Mutating a minibinder against an FeS cluster biogenesis domain-containing protein

A methionine on one strand of the target met both a loop and the helices of the starting binder. The target was an FeS cluster biogenesis domain-containing protein from the Terrabacteria group, and the binder was a 91-residue minibinder. No binding was measured; every structure and outcome here was predicted.

Target: MIWGVKLITITETAAGKLKGILDEEGQPEAALRVIVVPSGQGAQYMLALEDAPKSDDLVLSENGVRVVVDTDSLPLLDGAEIDYADSLDRSGFVISNPNIAPTGGGCACGGNCGCGAAH

Starting binder: SPPPPPPYVFIPRPGYSPEEVAELAEGASPEEAFFYRVLARIYYLLRRKGGDAKEALIEFARENPRDWEEFVRLQEKYGSEVEERRKKLKQ

Computed backbone of the complex, before any changes:
């Protein structure tokens, strides 16, 4: 499958935590909207609960939850993954996108960052 | 250097009122109080936008870029604790 790369994914762990939040809010059928907020030198991902997706939104179902994205944001969200980190110190949702994540082999983040060591 | 960890992202709960969130700033350190006051301003804007989180967040960031940058930085520190602090306040 050459063009079937998932646009955005949510892990089973994150979906389970989201379902708990939806139940607490009394909105078990709401979706999770991923929002790209432009700022300064780049953009940040934000999450929000969405109960009324618009007709031009992209709605994806995965792991028993719905994820909603605005189609204008797709180039920044392609390949992104929503996960949930759970440790004694902190817990919360994390969003990563390997298409724009920094690498140890070079400067791949937006802007000037340190270059990693070679082999 | 190792790559940085992915940033934590806070999900604003629609059941909070801006007044409730503002109360979390009472007695907090200056840094934590700033986080709650910005969060309350975002909830106020969310209420005015009829719950449209996309429009509220984009408008807040556009109109308040320095507050937005600091809020985003602080959410990794305080964002996961918001619900627990709200529950304590409501006891």

A script made each candidate by mutating the incumbent, the best design so far.

Candidate 1 combined P7Q and P12L. The binder's strand residue P7 had grazed target F93, V94 and I95, and its loop residue P12 target L47. In a word, the prediction was better, and both mutations were kept. Q7 hydrogen-bonded to the backbone of target Y45 and I95, and L12 to that of L47 and L49. Removing prolines probably freed backbone amides for pairing.

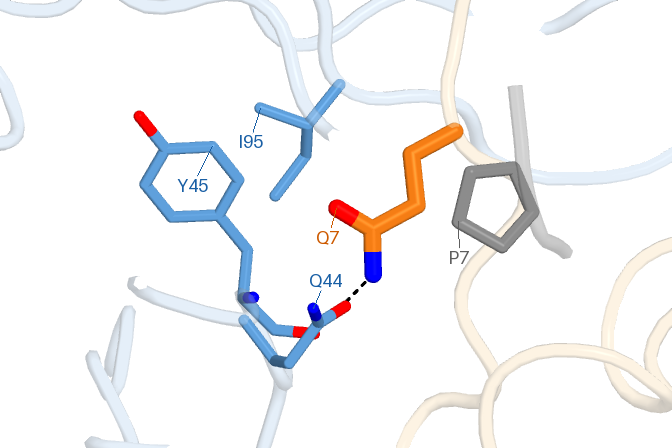
P7Q beside target Q44, Y45 and I95, with the old side chain gray, the new one orange and target residues blue. Throughout, dashed lines are the polar contacts of just the one model drawn; the description keeps to bonds found in a majority of the models.

Candidate 2 carried F10Q and E76S. Loop residue F10 had brushed target M46 and L47; E76, on helix 4, had formed a salt bridge with target R90. Against the target, this form was predicted to match the incumbent, which stayed. S76 hydrogen-bonded to R90, perhaps offsetting the lost bridge.

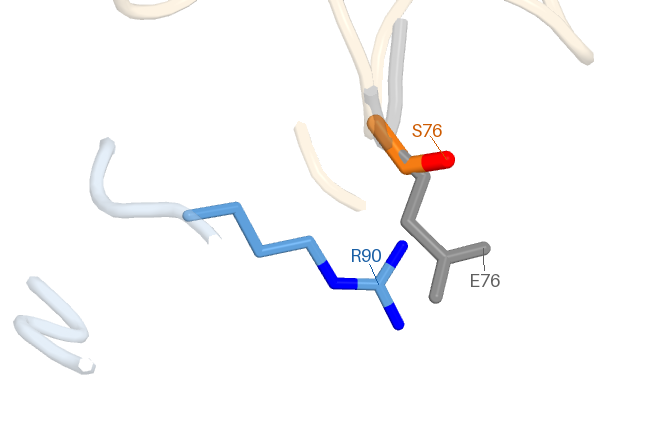
E76S beside target R90.

Candidate 3 carried D52Q and D67N. Loop residue D52 had paired with target K54, while D67 on helix 4 had no steady partner. Predicted affinity was unaltered, and neither was kept. Q52 only grazed K54, suggesting that this salt bridge mattered little.

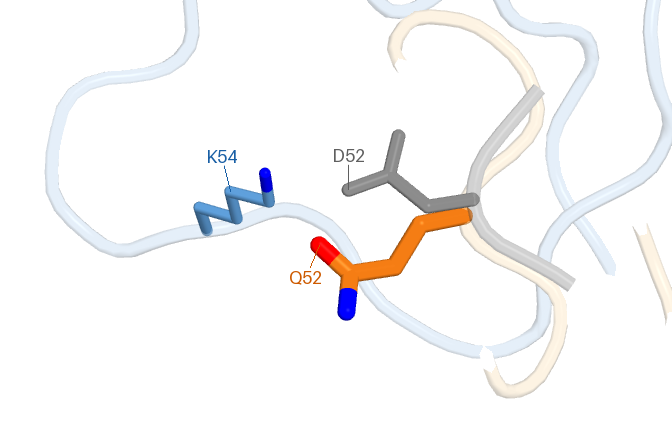
D52Q beside target K54.

Candidate 4 introduced the loop mutations P5G and I11L. P5 had made no lasting contact; I11 had rested against target L32, L47, A48, L49 and F93. Versus the incumbent, this variant was predicted to bind more strongly, and it took over. L11 traded L32 for target I21, G5 brushed target I95, and binder F10 gained contact with target M46 and a backbone bond to L47. The segment may have seated more comfortably.

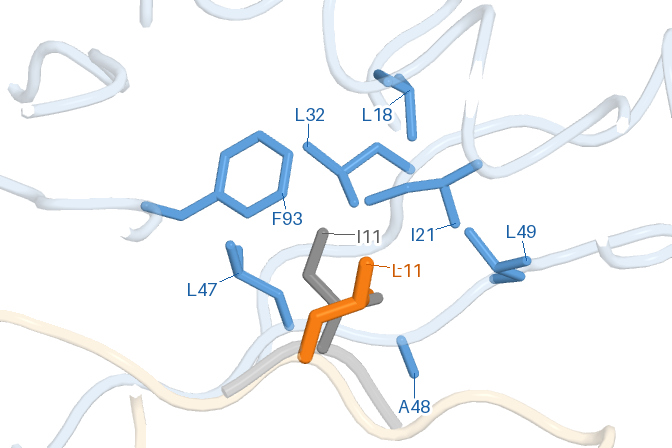
I11L among target I21, L32, L47, L49 and F93.

Candidate 5 paired P3A, at a loop position without steady contacts, with L11I, reverting the leucine beside target I21. Its computed binding was no different from that of the incumbent, which remained. I11 regained target L32, and binder F10 lost its recent contacts. Either side chain seemed to suit this hydrophobic patch, hinting that G5 had contributed to the earlier gain.

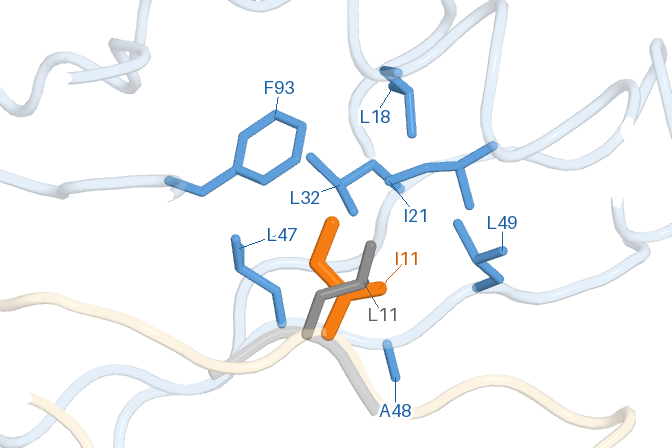
L11I among target I21, L32, L47, L49 and F93.

Candidate 6 carried Y8W and K77D. Strand residue Y8 had lain against target A85, R90, G92 and V94; K77 on helix 4 had skimmed R90. The prediction, in a word, was neutral, so neither was retained. W8 covered the same surface plus target S91, apparently gaining nothing from its larger ring.

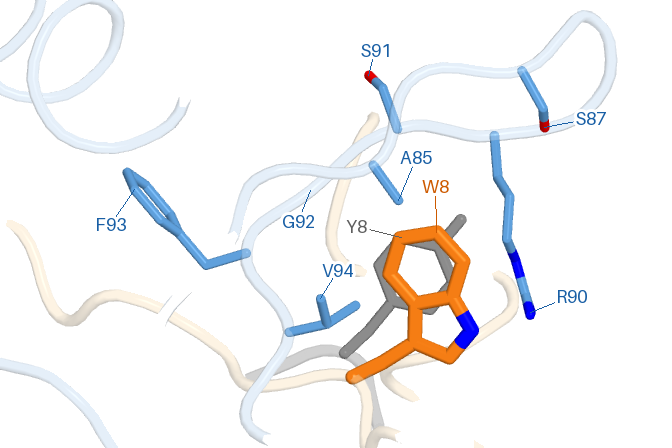
Y8W beside target A85, R90, S91, G92 and V94.

Candidate 7 combined L12H and P14I. L12 had touched target M46 and A48 and bonded to L47; P14, in the same loop, had met target E25 and L49. This form performed far worse than the incumbent in the prediction and was dropped. H12 preserved the leucine's contacts, whereas I14 left E25 for target Q27 and D51, and binder F10 lost M46. Losing proline's rigidity may have unsettled the loop, though histidine could have shared the blame.

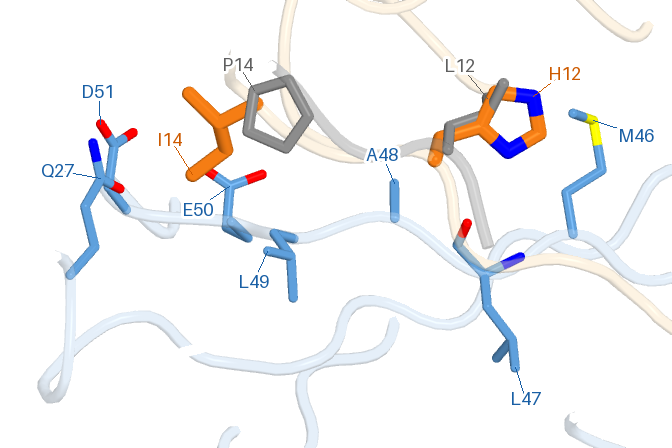
L12H and P14I beside target Q27, M46, A48, L49 and D51.

Candidate 8 carried D52W and K87Y. D52 had bridged to target K54, and K87 on helix 4 had grazed target E24. Predicted affinity was compromised, and the incumbent stood. W52 leaned on K54, while Y87 found no steady partner. Since D52Q had been tolerated, tryptophan's bulk or the loss of positive charge near E24 seemed likelier causes than the missing bridge.

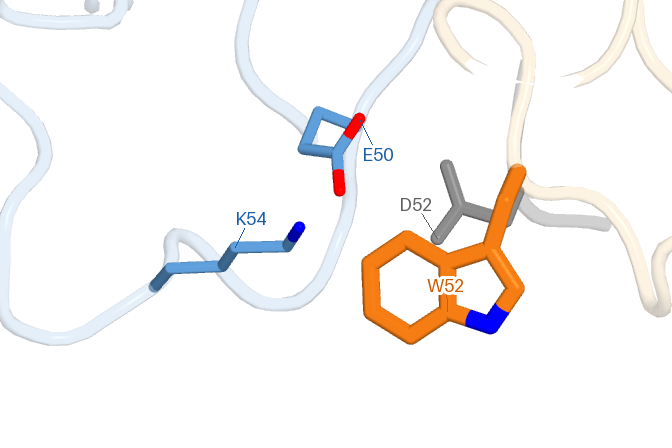
D52W beside target E50 and K54.

Candidate 9 introduced P6E and G15S. Strand residue P6 had touched target V94, and loop residue G15 had bonded through its backbone to target E25. Versus the incumbent, this was the stronger predicted binder, and both mutations went forward. E6 lay against target S96, S15 added a hydrogen bond to E25, and binder Q7 bonded to the backbone of target A43 and Y45. Both ends of the segment were plausibly better anchored.

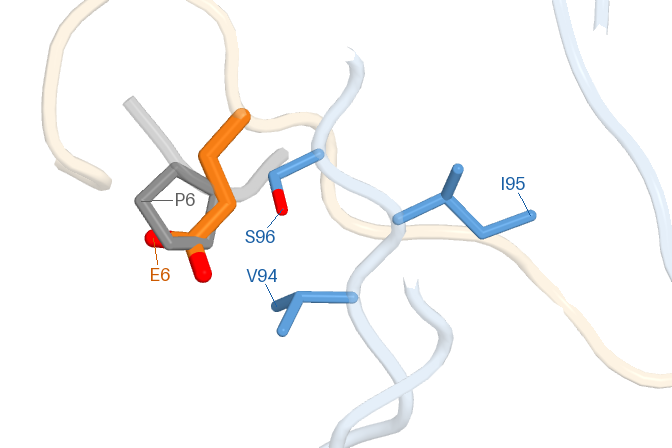
P6E beside target V94, I95 and S96.

Candidate 10 combined Y8L, F10W, L12F and K87G. Y8 had covered target A85, R90, G92 and V94; F10 and L12 had engaged target M46 and L47; K87 had brushed target E24. The variant was modelled as a weaker binder than the incumbent and discarded. L8 retained only V94, and W10 lost M46, although backbone pairing survived. Reduced packing may have been responsible, but no mutation was isolated.

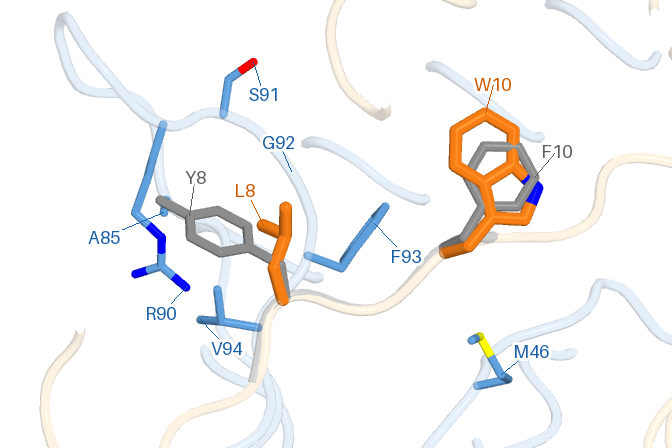
Y8L and F10W beside target M46, A85, R90 and V94.

Candidate 11 carried Y8F, F10R, R13P and L57F. Y8 and F10 had sat as before. Loop residue R13 had touched target I21 and formed salt bridges with E24 and E25; L57 on helix 3 had met target I35 and M46. In brief, the prediction was far worse, and nothing was kept. F8 and F57 preserved their predecessors' contacts, but P13 lost the bridges and R10 the backbone bond to target L47, both plausible causes.

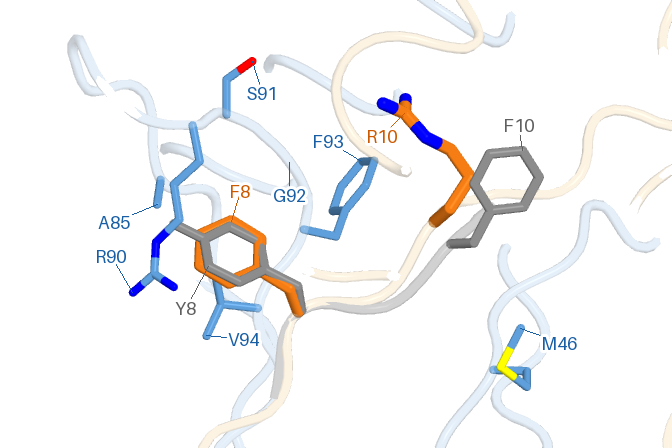
Y8F and F10R beside target M46, A85, R90 and V94.

Candidate 12 paired F10Y with E76Q. F10 had engaged target M46 and L47, and E76 target R90. Against the target, this form was computed to perform on a par with the incumbent, which stayed. Y10 reproduced the phenylalanine's contacts, and Q76 bonded to R90 through its backbone. The charge at binder position 76 again looked dispensable.

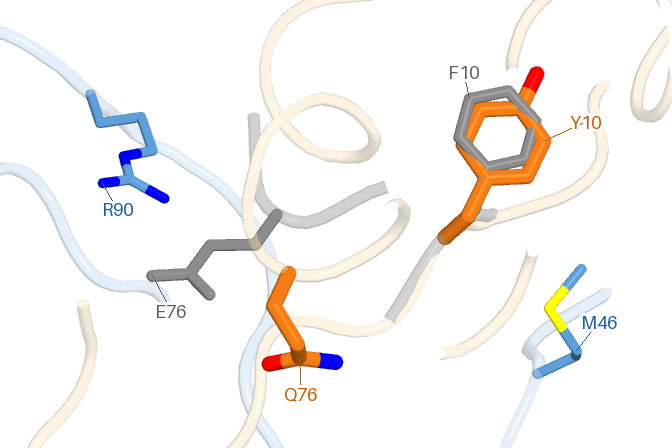
F10Y and E76Q beside target M46 and R90.

Candidate 13 carried G5Y and Y8D. G5 had paired its backbone with target N97, and Y8 had covered the patch around target R90. Predicted affinity was essentially unaltered, and neither was adopted. Y5 kept the pairing and reached target A101 and P102, while D8 exchanged packing for a salt bridge to R90. These gains may have balanced the loss of the ring.

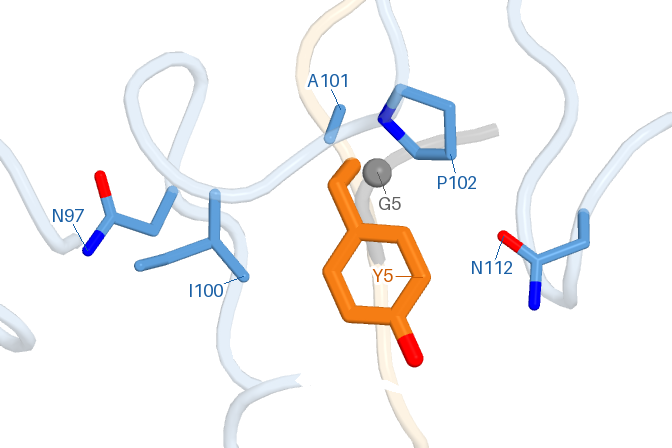
G5Y beside target N97, A101 and P102.

Candidate 14 combined R13V and K54I. R13 had bridged to target E24 and E25; the binder's own K54, on helix 3, had touched target I35 and bridged to D70 and D72. Versus the incumbent, the variant was expected to bind more weakly and was set aside. V13 and I54 still touched the target but made no salt bridges, suggesting that at least one acidic patch favored a positive partner.

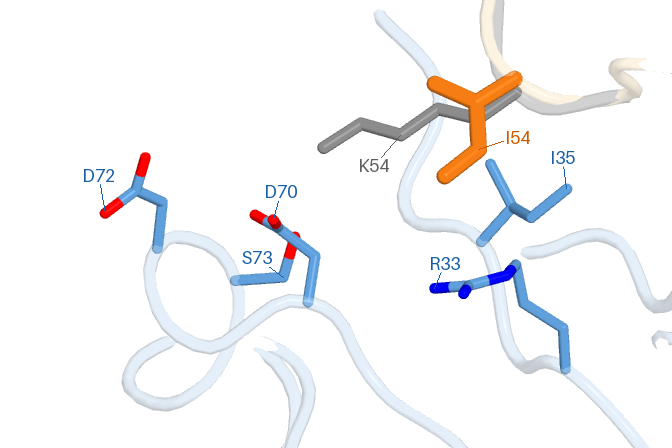
K54I beside target R33, I35, D70 and D72.

Candidate 15 carried K54R, L57A, V72M and S80G. Binder K54 had engaged target I35, D70 and D72, and L57 target I35 and M46. On helix 4, V72 had touched target Q44, and S80 had skimmed target R90 and S91. This variant was a stronger predicted binder than the incumbent and replaced it. R54 held I35 and D70, M72 stayed on Q44, and A57 made only faint contact. Binder W68 and E69 gained hydrogen bonds to Q44, perhaps because smaller side chains let the helices resettle.

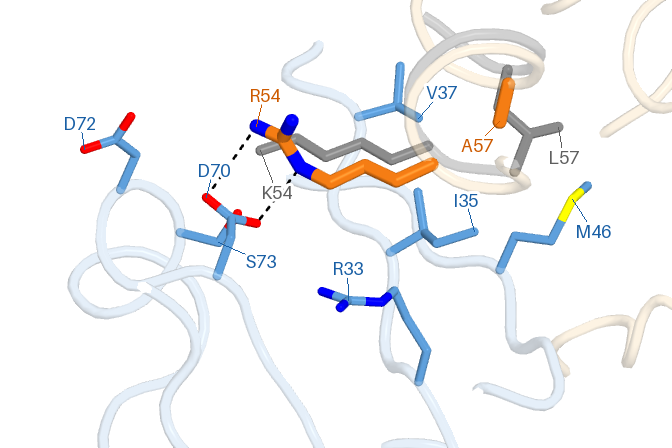
K54R and L57A beside target I35, M46, D70 and D72.

Candidate 16 combined P14G, R54L, G79I and G80L. P14 had rested on target E25 and L49, R54 had bridged to target D70, and both helix 4 glycines had grazed target R90. Summed up, the prediction was far worse, and the incumbent remained. G14 nearly lost contact, L54 lacked the bridge, and L80 pressed against target R90 and S91. A looser loop and the missing charge may both have contributed.

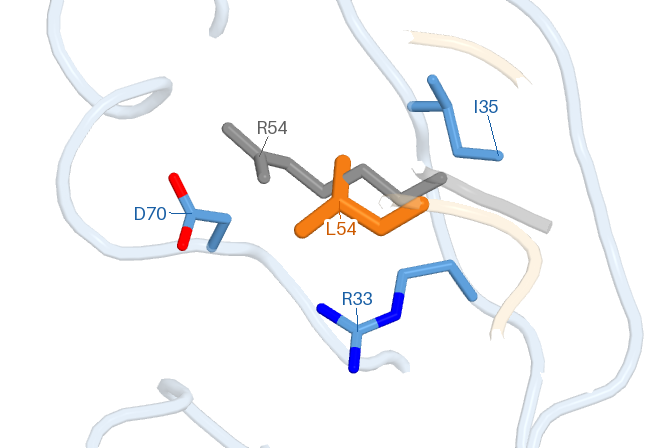
R54L beside target R33, I35 and D70.

Candidate 17 carried E6R, P14K, D52S and A57W. On the target, E6 had touched V94 and S96, P14 had met E25 and L49, D52 had paired with K54, and A57 had brushed I35 and M46. This form was predicted to perform far worse than the incumbent and was rejected. R6 lost S96 and S52 disengaged, while W57 settled against I35 and M46. K14 abandoned the proline's partners for a salt bridge with target D51, again implicating that position without isolating it.

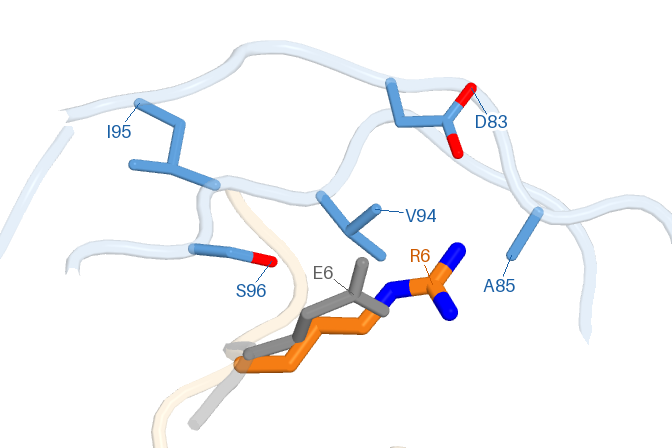
E6R beside target V94, I95 and S96.

The best design overall was candidate 15, carrying P5G, P6E, P7Q, I11L, P12L, G15S, K54R, L57A, V72M and S80G. It was predicted to bind far better than the start, with a confidently modelled interface.

Final binder: SPPPGEQYVFLLRPSYSPEEVAELAEGASPEEAFFYRVLARIYYLLRRKGGDAREAAIEFARENPRDWEEFMRLQEKYGGEVEERRKKLKQ

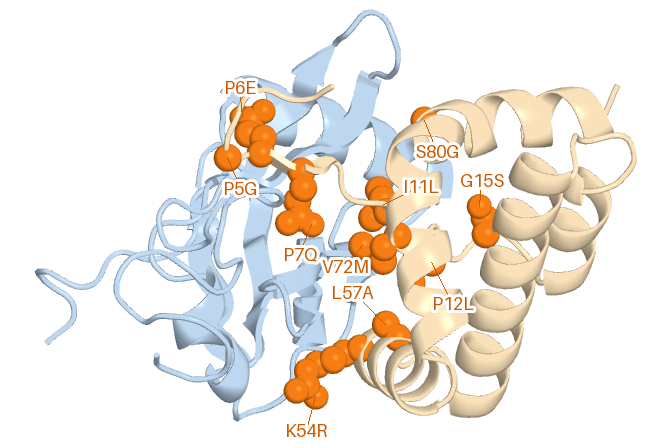
The final complex, with the target pale blue, the binder pale orange and side chains that differ from the start as orange spheres.

The predictions favored an extended binder segment, positions 5 to 12, pairing its backbone with target L47, F93, I95 and N97. They favored hydrophobic side chains at binder positions 9, 11 and 12, followed by arginine, proline and serine at 13 to 15, facing target E25. On the helices, they favored a positive residue at 54 near target D70, with binder W68 covering target V37 and M46 and joining E69 in bonding to target Q44. Binder positions 8, 10 and 76 tolerated some variety. Although mutations always came in groups, the predictions argued against prolines within the pairing segment, against great bulk at binder position 52 and, most consistently, against replacing binder R13 or P14.